The target was Vacuolar protein sorting-associated protein ist1, from Basidiomycota.

Target sequence: MPRWNGARTKIQLKLAIQRARMLQEKKESLAKQARREIADLVQRGKMETAHVKTESLIMEDVHIELLELLELYCETLHARFALLELNTTEPEDAVKEPLMGLLHAAHRTELPELHVLRDMLAARYGAELAQAALDNADECVSPRVTKKLAFHMPPEELVHAYLSEICKAYEVPFGDDVETGTEVVQGGNEGATATDAADAPEKAAPSAPADTSPPAAAAPSEWDALMNRFAALKKRS

Starting minibinder, 74 residues: MSPRVRQNLREVVEIGREAVAYMKRTEGASASESDRDFWASTERALDELERQVDNGETPAEDFIDSVLDDIALL

Computed backbone of the complex, before any changes:
């Protein structure tokens, strides 16, 4: 029953790329609006509401990161499309990660274009491989994908860091330092741990996120990606 | 409408035209009148989307979604 049509799949890849970019643009615009609303809530003293909305914003940022990764996978498959057309039963190593990621995660997105693409790729490699990808059999799907899908409640430290940076960006007074137990808040008297500063390029050795547990669903590299996206907020553009 | 969104919509139009051209090339000789009408309708929708983008208009999201749905049904 499955009918592989390489030319149609190549067109579908291009469409999926553009649709993913359009959705990312929309979600980034909504995230910017949400940050403004959070800052306003903090300024009015509605801290519990601001906290809950910040949790949602973080979850949305993780979903945006997933969409960016799936777009990159589509771009990779498009650029390496000749490898999908080889007469082989198993995917070449150079397309395996993007293929397995798309087979696994496409239906976890709201993009019908990725759903159609997933079915076309399943037709190319067969239902057994597609099911193995869906189940993440033998960890065949990159942790880059699975960790984003497993991300649940952001830890309190991350929520507080988001609130602090949002309020800073919109010039809203936001309470005291989050580092009440592990860092000196006084400048100069109690040096930061000098050993940590030796390697950190700047505040990249923040004692709060490094010495507090990362979220159970997010690895340190996932935290770095989220903080990089959040650092773009400081750019104000 | 932002320059990025405008460029994305132009690429959707280009992709849609490529898909219709593919169908005409591969299915044209055996296509039903209903199929040909659908292809022509899809082309008209793509032309209208391009017109709105080129004129600086902001296409409605449901119109964009309908164009994407038409392309997916090819």
């Amino acid at each position: 029953m499955p009918r592989w049509n390489g030319a149609r799949t190549k067109i579908q890849l291009k469409l999926a790329i553009q649709r993913a970019r359009m959705l990312q643009e929309k979600k980034e615009s909504l995230a910017k609006q949400a940050r403004r609303e959070i800052a306003d809530l903090v300024q009015r003293g509605k801290m519990e509401t601001a906290h809950v909305k910040t949790e949602s914003l973080i979850m949305e940022d993780v979903h945006i990161e997933l969409l960016e990764l799936l777009e990159l996978y589509c771009e990779t498959l498009h650029a390496r499309f000749a490898l999908l057309e080889l007469n082989t039963t198993e995917p070449e190593d150079a397309v395996k990660e993007p293929l397995m990621g798309l087979l696994h995660a496409a239906h976890r997105t709201e993009l019908p274009e990725l759903h159609v693409l997933r079915d076309m790729l399943a037709a190319r490699y067969g239902a057994e491989l597609a099911q193995a990808a869906l189940d993440n059999a033998d960890e065949c799907v990159s942790p880059r994908v699975t960790k984003k899908l497993a991300f649940h409640m952001p830890p309190e430290e991350l929520v507080h860091a988001y609130l602090s940076e949002i309020c800073k960006a919109y010039e809203v007074p936001f309470g005291d330092d989050v580092e009440t137990g592990t860092e000196v808040v006084q400048g100069g008297n109690e040096g930061a741990t000098a050993t940590d500063a030796a390697d950190a390029p700047e505040k990249a050795a923040p004692s709060a996120p490094a010495d507090t547990s990362p979220p159970a669903a997010a690895a340190p590299s996932e935290w770095d990606a989220l903080m990089n996206r959040f650092a773009a907020l400081k750019k104000r553009s | 409408m932002s320059p990025r969104v405008r460029q994305n919509l132009r690429e959707v139009v280009e992709i849609g035209r490529e898909a219709v051209a593919y169908m005409k090339r591969t299915e044209g000789a055996s296509a039903s009148e209903s199929d040909r009408d659908f292809w022509a309708s899809t082309e008209r929708a793509l032309d209208e989307l391009e017109r709105q983008v080129d004129n600086g208009e902001t296409p409605a999201e449901d119109f964009i979604d309908s164009v994407l749905d038409d392309i997916a049904l090819l």

All structures, and every judgment that a mutation raised, lowered or preserved binding, were computed rather than measured.

Assessment of I15V against the target placed it level in predicted binding with the starting design, which served as the first reference. In helix 1 of the binder, Ile15 lay against the target's Lys14, Leu15 and Gln18. Valine, one carbon smaller, kept the first two contacts but lost Gln18. Elsewhere, binder Glu11 gained a salt bridge to target Arg21 and binder Tyr22 met target Arg8, while binder Asn8 left target Met22. These shifts may have offset one another, and Ile15 was retained.

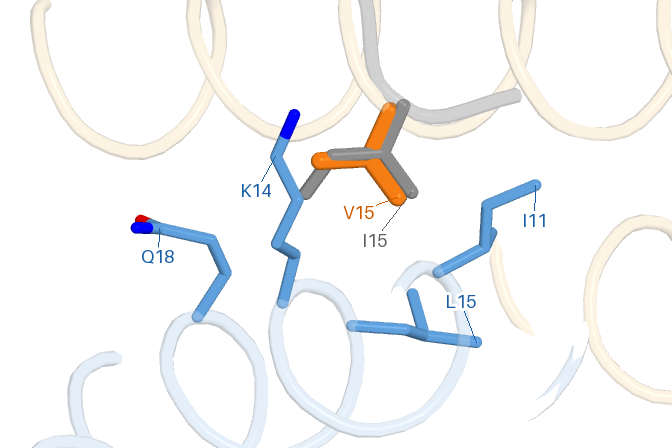
I15V, with the old side chain in gray, the new one in orange, and target Ile11, Lys14, Leu15 and Gln18 in blue. Only one of the repeated predictions is pictured each time, with dashes for its possible hydrogen bonds; the text counts only contacts that most of the models share.

The next variant paired E18D with I64R, and its predicted affinity worsened sharply. Binder Glu18, in helix 1, had rested against target Ile11 and formed a salt bridge with Lys14, whereas binder Ile64, in helix 3, had only grazed target Met22. The variant could not be placed reliably on the target. Aspartate may have been too short to serve as glutamate did, or arginine may have suited the methionine poorly, but the effects could not be separated.

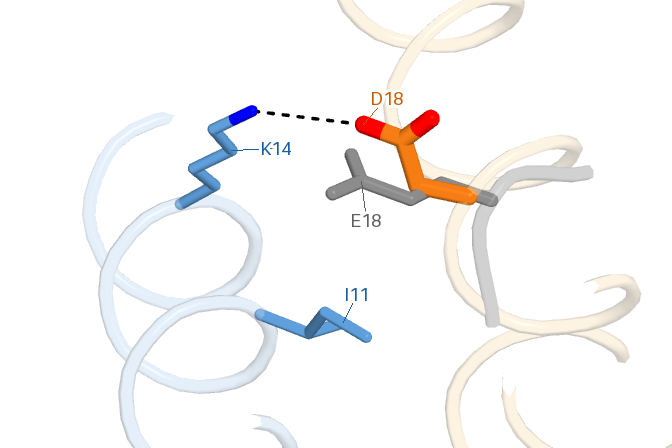
The E18D mutation beside target Ile11 and Lys14.

With R4E, the modelled affinity of the binder fell. Arg4, near the start of helix 1, had lain along target Glu25 and formed a salt bridge with it. No dependable structure emerged for the variant, but placing one carboxylate beside another plausibly turned an attraction into a repulsion. The reference kept its arginine.

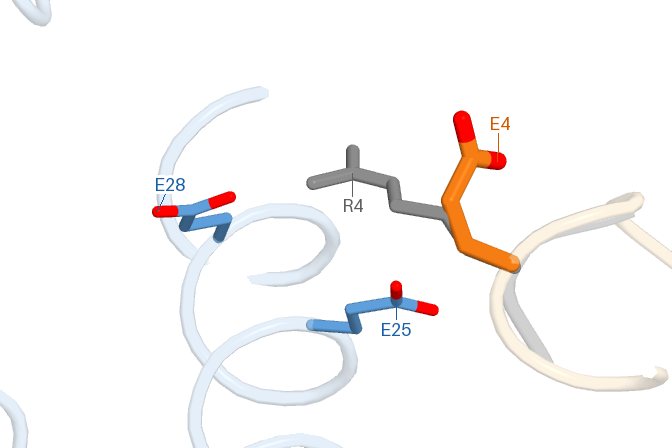
The R4E mutation with target Glu25 and Glu28.

The mutation E18R made the binder's predicted hold on the target far looser. It removed the acidic partner of target Lys14 and put a positive charge in its place, possibly disturbing the packing against target Ile11 too. The bound arrangement was uncertain, so this explanation remained an inference, although position 18 was this time the only one changed.

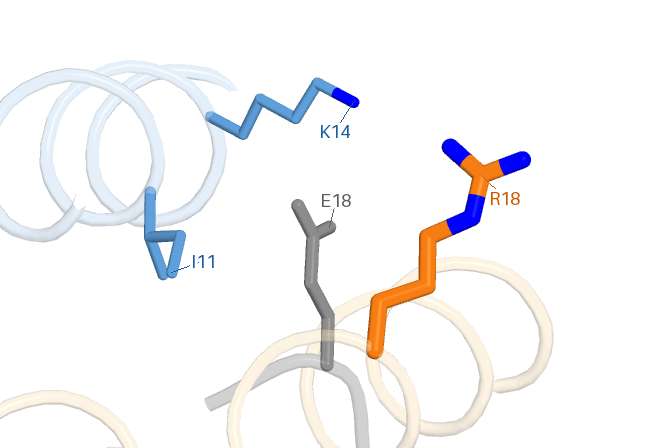
The E18R mutation beside target Ile11 and Lys14.

Evaluation of N8I together with Y22T put the variant far above the reference in predicted binding. Both positions lay in helix 1. Binder Asn8 had touched only target Met22, whereas isoleucine reached Gln18, Arg21 and Met22, probably because a branched hydrocarbon suited both the methionine and the aliphatic stems of its polar neighbors. Binder Tyr22 had hydrogen-bonded to target Asn5 and leaned on Ala7 and Ile11; threonine gave up the bond and only brushed the other two.

Around them, binder Val12 gained contact with target Gln18 and binder Ile64 with target Met22. Binder Glu18 lost its packing against target Ile11, and binder Asp69 drew near the similarly charged target Glu113. The broader packing at position 8 was an appealing explanation, but neither mutation was tested alone. Both were carried forward in the new reference.

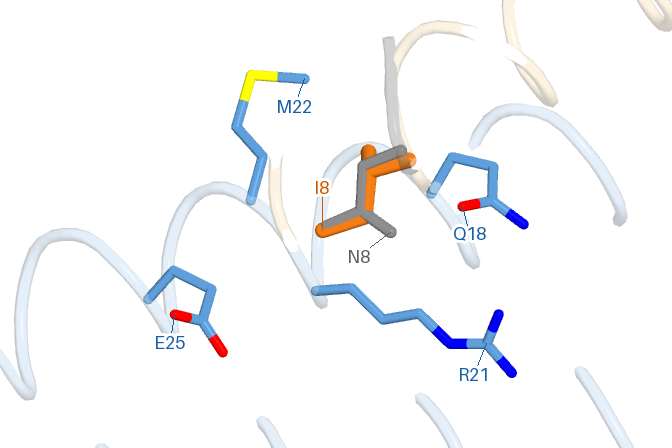
The N8I mutation among target Gln18, Arg21, Met22 and Glu25.

R4M and L68V were then made together, and computed affinity dropped steeply. In the reference, binder Arg4 paired with target Glu25, and binder Leu68, in helix 3, sat against target Leu15 and Arg19. Methionine could not form the salt bridge, and valine offered less reach than leucine. Either loss could have mattered, and the modelling gave no trustworthy complex to examine. Neither mutation was kept.

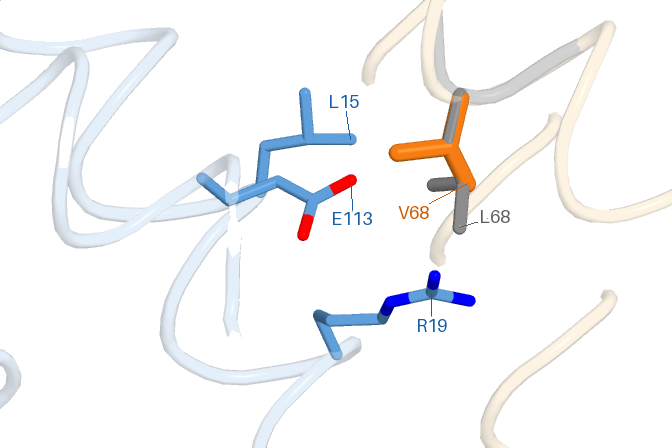
L68V, with the variant laid onto the earlier design's pose, near target Leu15, Arg19 and Glu113.

With R4D, expected affinity fell far below that of the reference. Aspartate lacked both the long stem that arginine had laid against target Glu25 and the positive charge that complemented it. Charge repulsion was a likely contributor, though the variant's position on the target was unresolved.

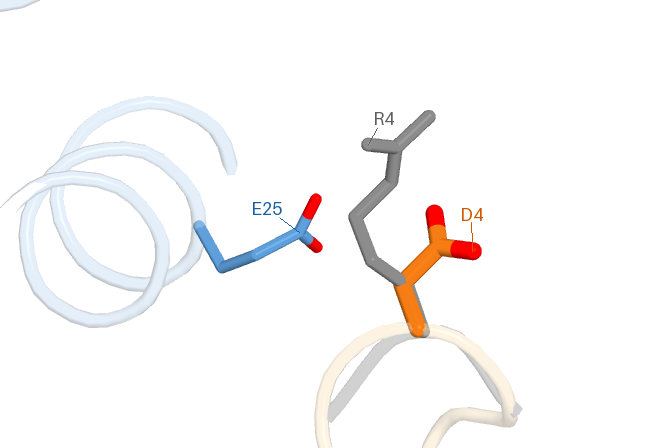
R4D, overlaid on the earlier design's pose, beside target Glu25.

R4E, now made in the reference carrying N8I and Y22T, left the predicted hold much looser. Again no reliable arrangement was found to replace the one pairing binder Arg4 with target Glu25. Since the longer acid also fared badly, and had been unfavorable in both backgrounds, charge seemed a more likely problem than length alone.

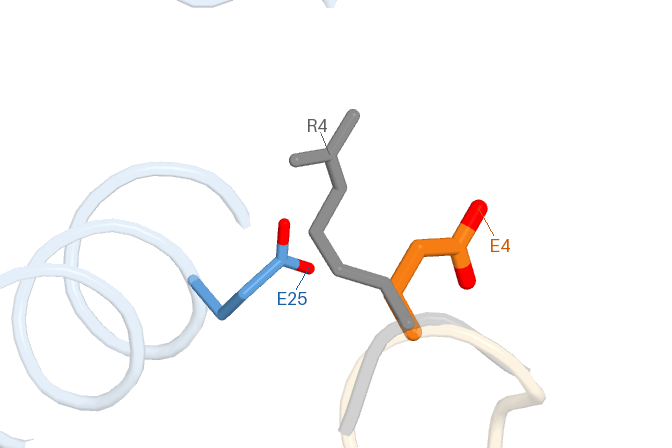
R4E, overlaid on the earlier design's pose, beside target Glu25.

The calculation for I15L with L68V placed the pair below the reference in binding. Leucine at binder position 15 touched target Lys14 and Leu15, just as isoleucine had. Valine at position 68 kept target Arg19 but exchanged the contact with Leu15 for one with Glu113. Binder Glu11 gained a hydrogen bond to target Gln18 and a salt bridge to Arg21, which evidently did not compensate. Lost hydrophobic packing at position 68 was a plausible cause, though the altered branching at position 15 could not be excluded.

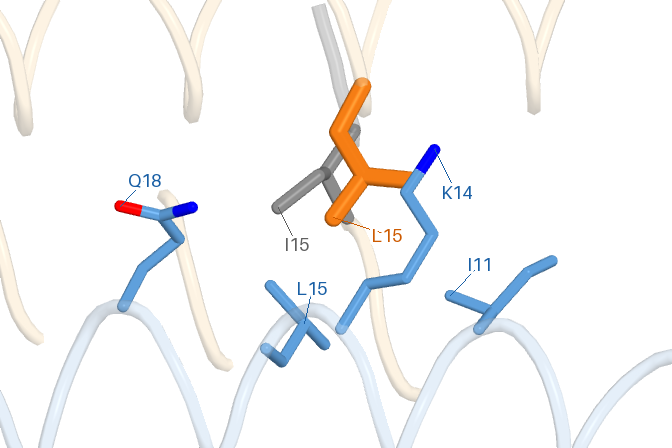
The I15L mutation with target Ile11, Lys14, Leu15 and Gln18.

I15K came next, and predicted affinity worsened greatly. Binder Ile15 had supplied a nonpolar surface against target Lys14 and Leu15. Lysine would have brought a positive charge next to another lysine and into a spot where it might have to shed water. No well-defined complex was available to confirm this, but it fitted the earlier tolerance of valine.

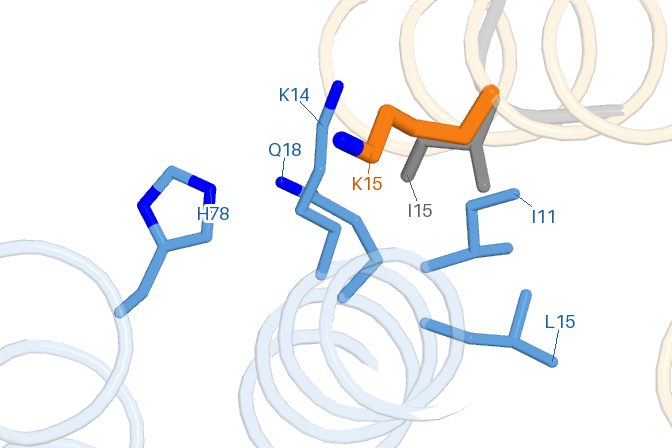
I15K, superimposed on the earlier design's pose, with target Ile11, Lys14, Leu15, Gln18 and His78.

With L68F, the computed affinity rose. Leucine had contacted target Leu15 and Arg19; phenylalanine kept both and extended to Gln18, Met22 and Glu113. The broad aromatic ring apparently filled space that leucine had left open, covering nonpolar side chains and the carbon portions of polar ones. As the only mutation, it could be credited with the gain, and this variant became the reference.

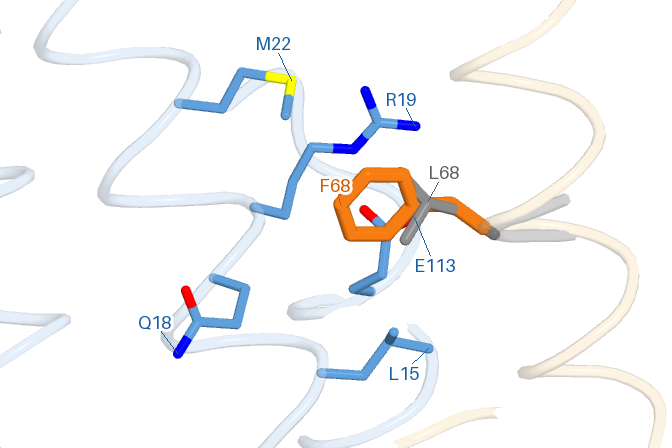
The L68F mutation among target Leu15, Gln18, Arg19, Met22 and Glu113.

Combining L9V with L74R made the modelled hold neither appreciably tighter nor looser. Binder Leu9, in helix 1, had packed against target Met22, which the shorter valine scarcely reached. At the binder's C-terminus, Leu74 had made only glancing contact with target Arg8, and Arg74 formed a backbone hydrogen bond with it. A small loss and a small gain may have cancelled, or neither may have mattered much. The reference was unchanged.

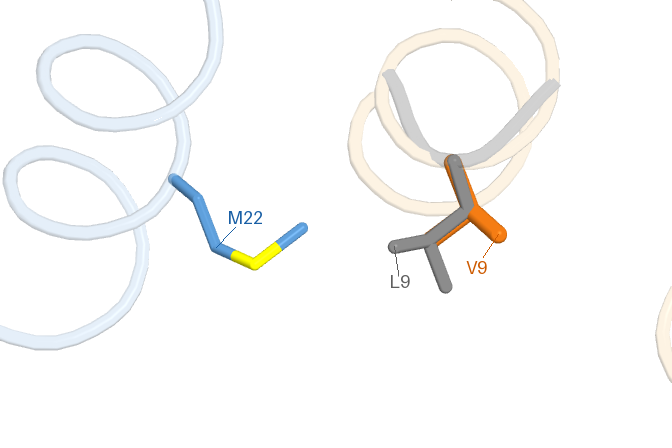
The L9V mutation beside target Met22.

Assessment of A72R put its predicted binding above that of the reference. Ala72, in helix 3, had offered only a backbone hydrogen bond with target Arg8. Arginine preserved that bond, stretched across target Pro112, Glu113 and Val116, and formed a salt bridge with Glu113. Its long stem and charged tip appeared well matched to this patch of nonpolar and acidic residues. Binder Ile71 also gained a backbone hydrogen bond with target Gln12, while binder Phe68 lost contact with target Met22. A72R was carried forward.

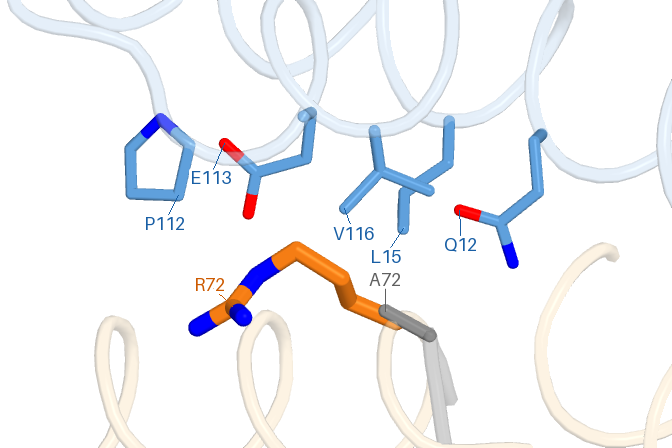
The A72R mutation with target Gln12, Leu15, Pro112, Glu113 and Val116.

F68D followed, and expected affinity worsened by a wide margin. The binder's ring had covered target Leu15, Gln18 and Arg19. Aspartate kept only Arg19, forming a salt bridge with it but also lying close to the negative charge of target Glu113. Binder Glu18 lost its contact with target Ile11, binder Ile71 lost its bond to target Gln12, and binder Asp69 moved away from Glu113. The new ion pair seemed a poor substitute for broad nonpolar packing, and Phe68 stayed.

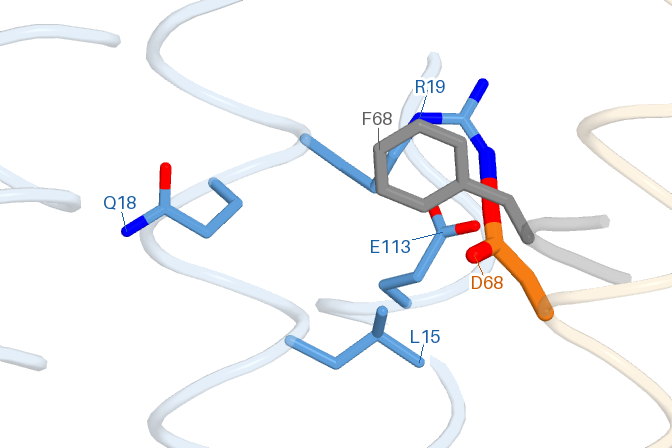
The F68D mutation with target Leu15, Gln18, Arg19 and Glu113.

With L9W, predicted affinity stayed about where it was. Tryptophan rested on target Met22 as leucine had, and binder Phe68 regained its contact with that methionine. The larger ring found no additional partner. Together with the valine-containing variant, this suggested that position 9 accepted hydrophobic side chains of quite different sizes. Leucine was retained.

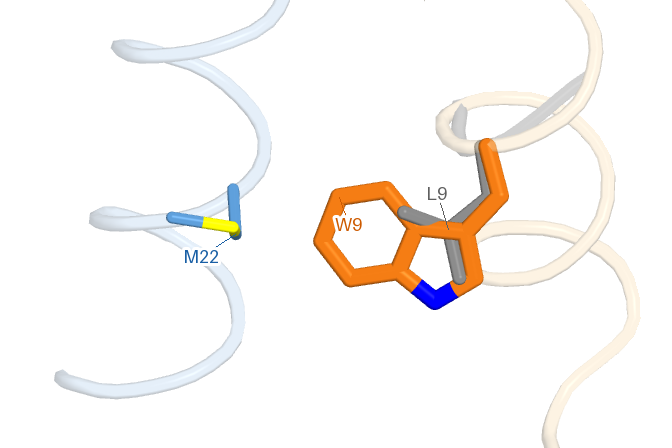
The L9W mutation beside target Met22.

Pairing I15F with R72K left the computed hold far looser. Phenylalanine at binder position 15 kept target Lys14 and Leu15 and added Ile11. Lysine at position 72 kept the backbone bond with target Arg8 but lost the packing on Pro112, Glu113 and Val116, along with the salt bridge. Binder Glu11 gained polar contacts with target Gln18 and Arg21, while binder Glu18 parted from target Ile11 and binder Ile71 from target Gln12. The contacts suggested that positive charge alone could not replace arginine, although crowding at position 15 might also have contributed. Neither mutation was adopted.

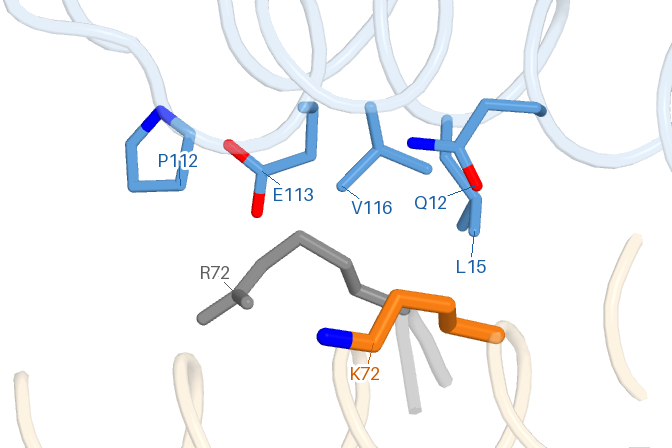
The R72K mutation with target Gln12, Leu15, Pro112, Glu113 and Val116.

The best design overall carried N8I, Y22T, L68F and A72R. It ranked far above the starting design in predicted binding, and its interface was modelled with confidence.

Final sequence: MSPRVRQILREVVEIGREAVATMKRTEGASASESDRDFWASTERALDELERQVDNGETPAEDFIDSVFDDIRLL

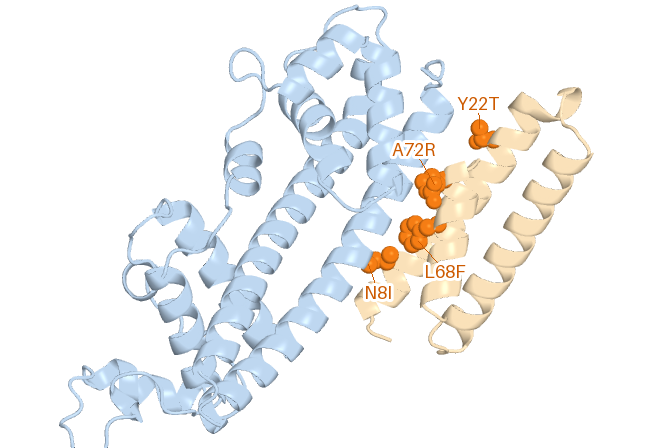
The whole final complex, with the target in pale blue, the binder in pale orange, and side chains that differ from the start as orange spheres.

Taken together, the predictions favored a binder whose helices 1 and 3 laid nonpolar side chains along target Ile11, Leu15, Gln18 and Met22. On the binder, that meant phenylalanine at position 68, isoleucine or valine at 15, and isoleucine at 8, whose benefit was seen only alongside Thr22. Binder Val5, Val12, Ala19 and Ile71 completed this surface but were never varied, and position 9 appeared tolerant of size.

Around that core, the predictions favored long, complementary charged side chains: binder Glu18 for target Lys14, binder Arg72 for target Glu113 and its nonpolar neighbors, and binder Arg4 beside target Glu25. In the final model, Arg4 packed there without a salt bridge and lay near target Arg236, so its electrostatic role was less certain. Binder Glu61 and Asp65, both untested, formed salt bridges with target Lys26 and Arg19, respectively. The predictions disfavored acids at binder positions 4 and 68, lysine at 15 and arginine at 18. Variants containing Met4, Phe15, Leu15, Asp18, Arg64, Val68 or Lys72 also lost predicted affinity, though each carried a second mutation that may have shared the blame.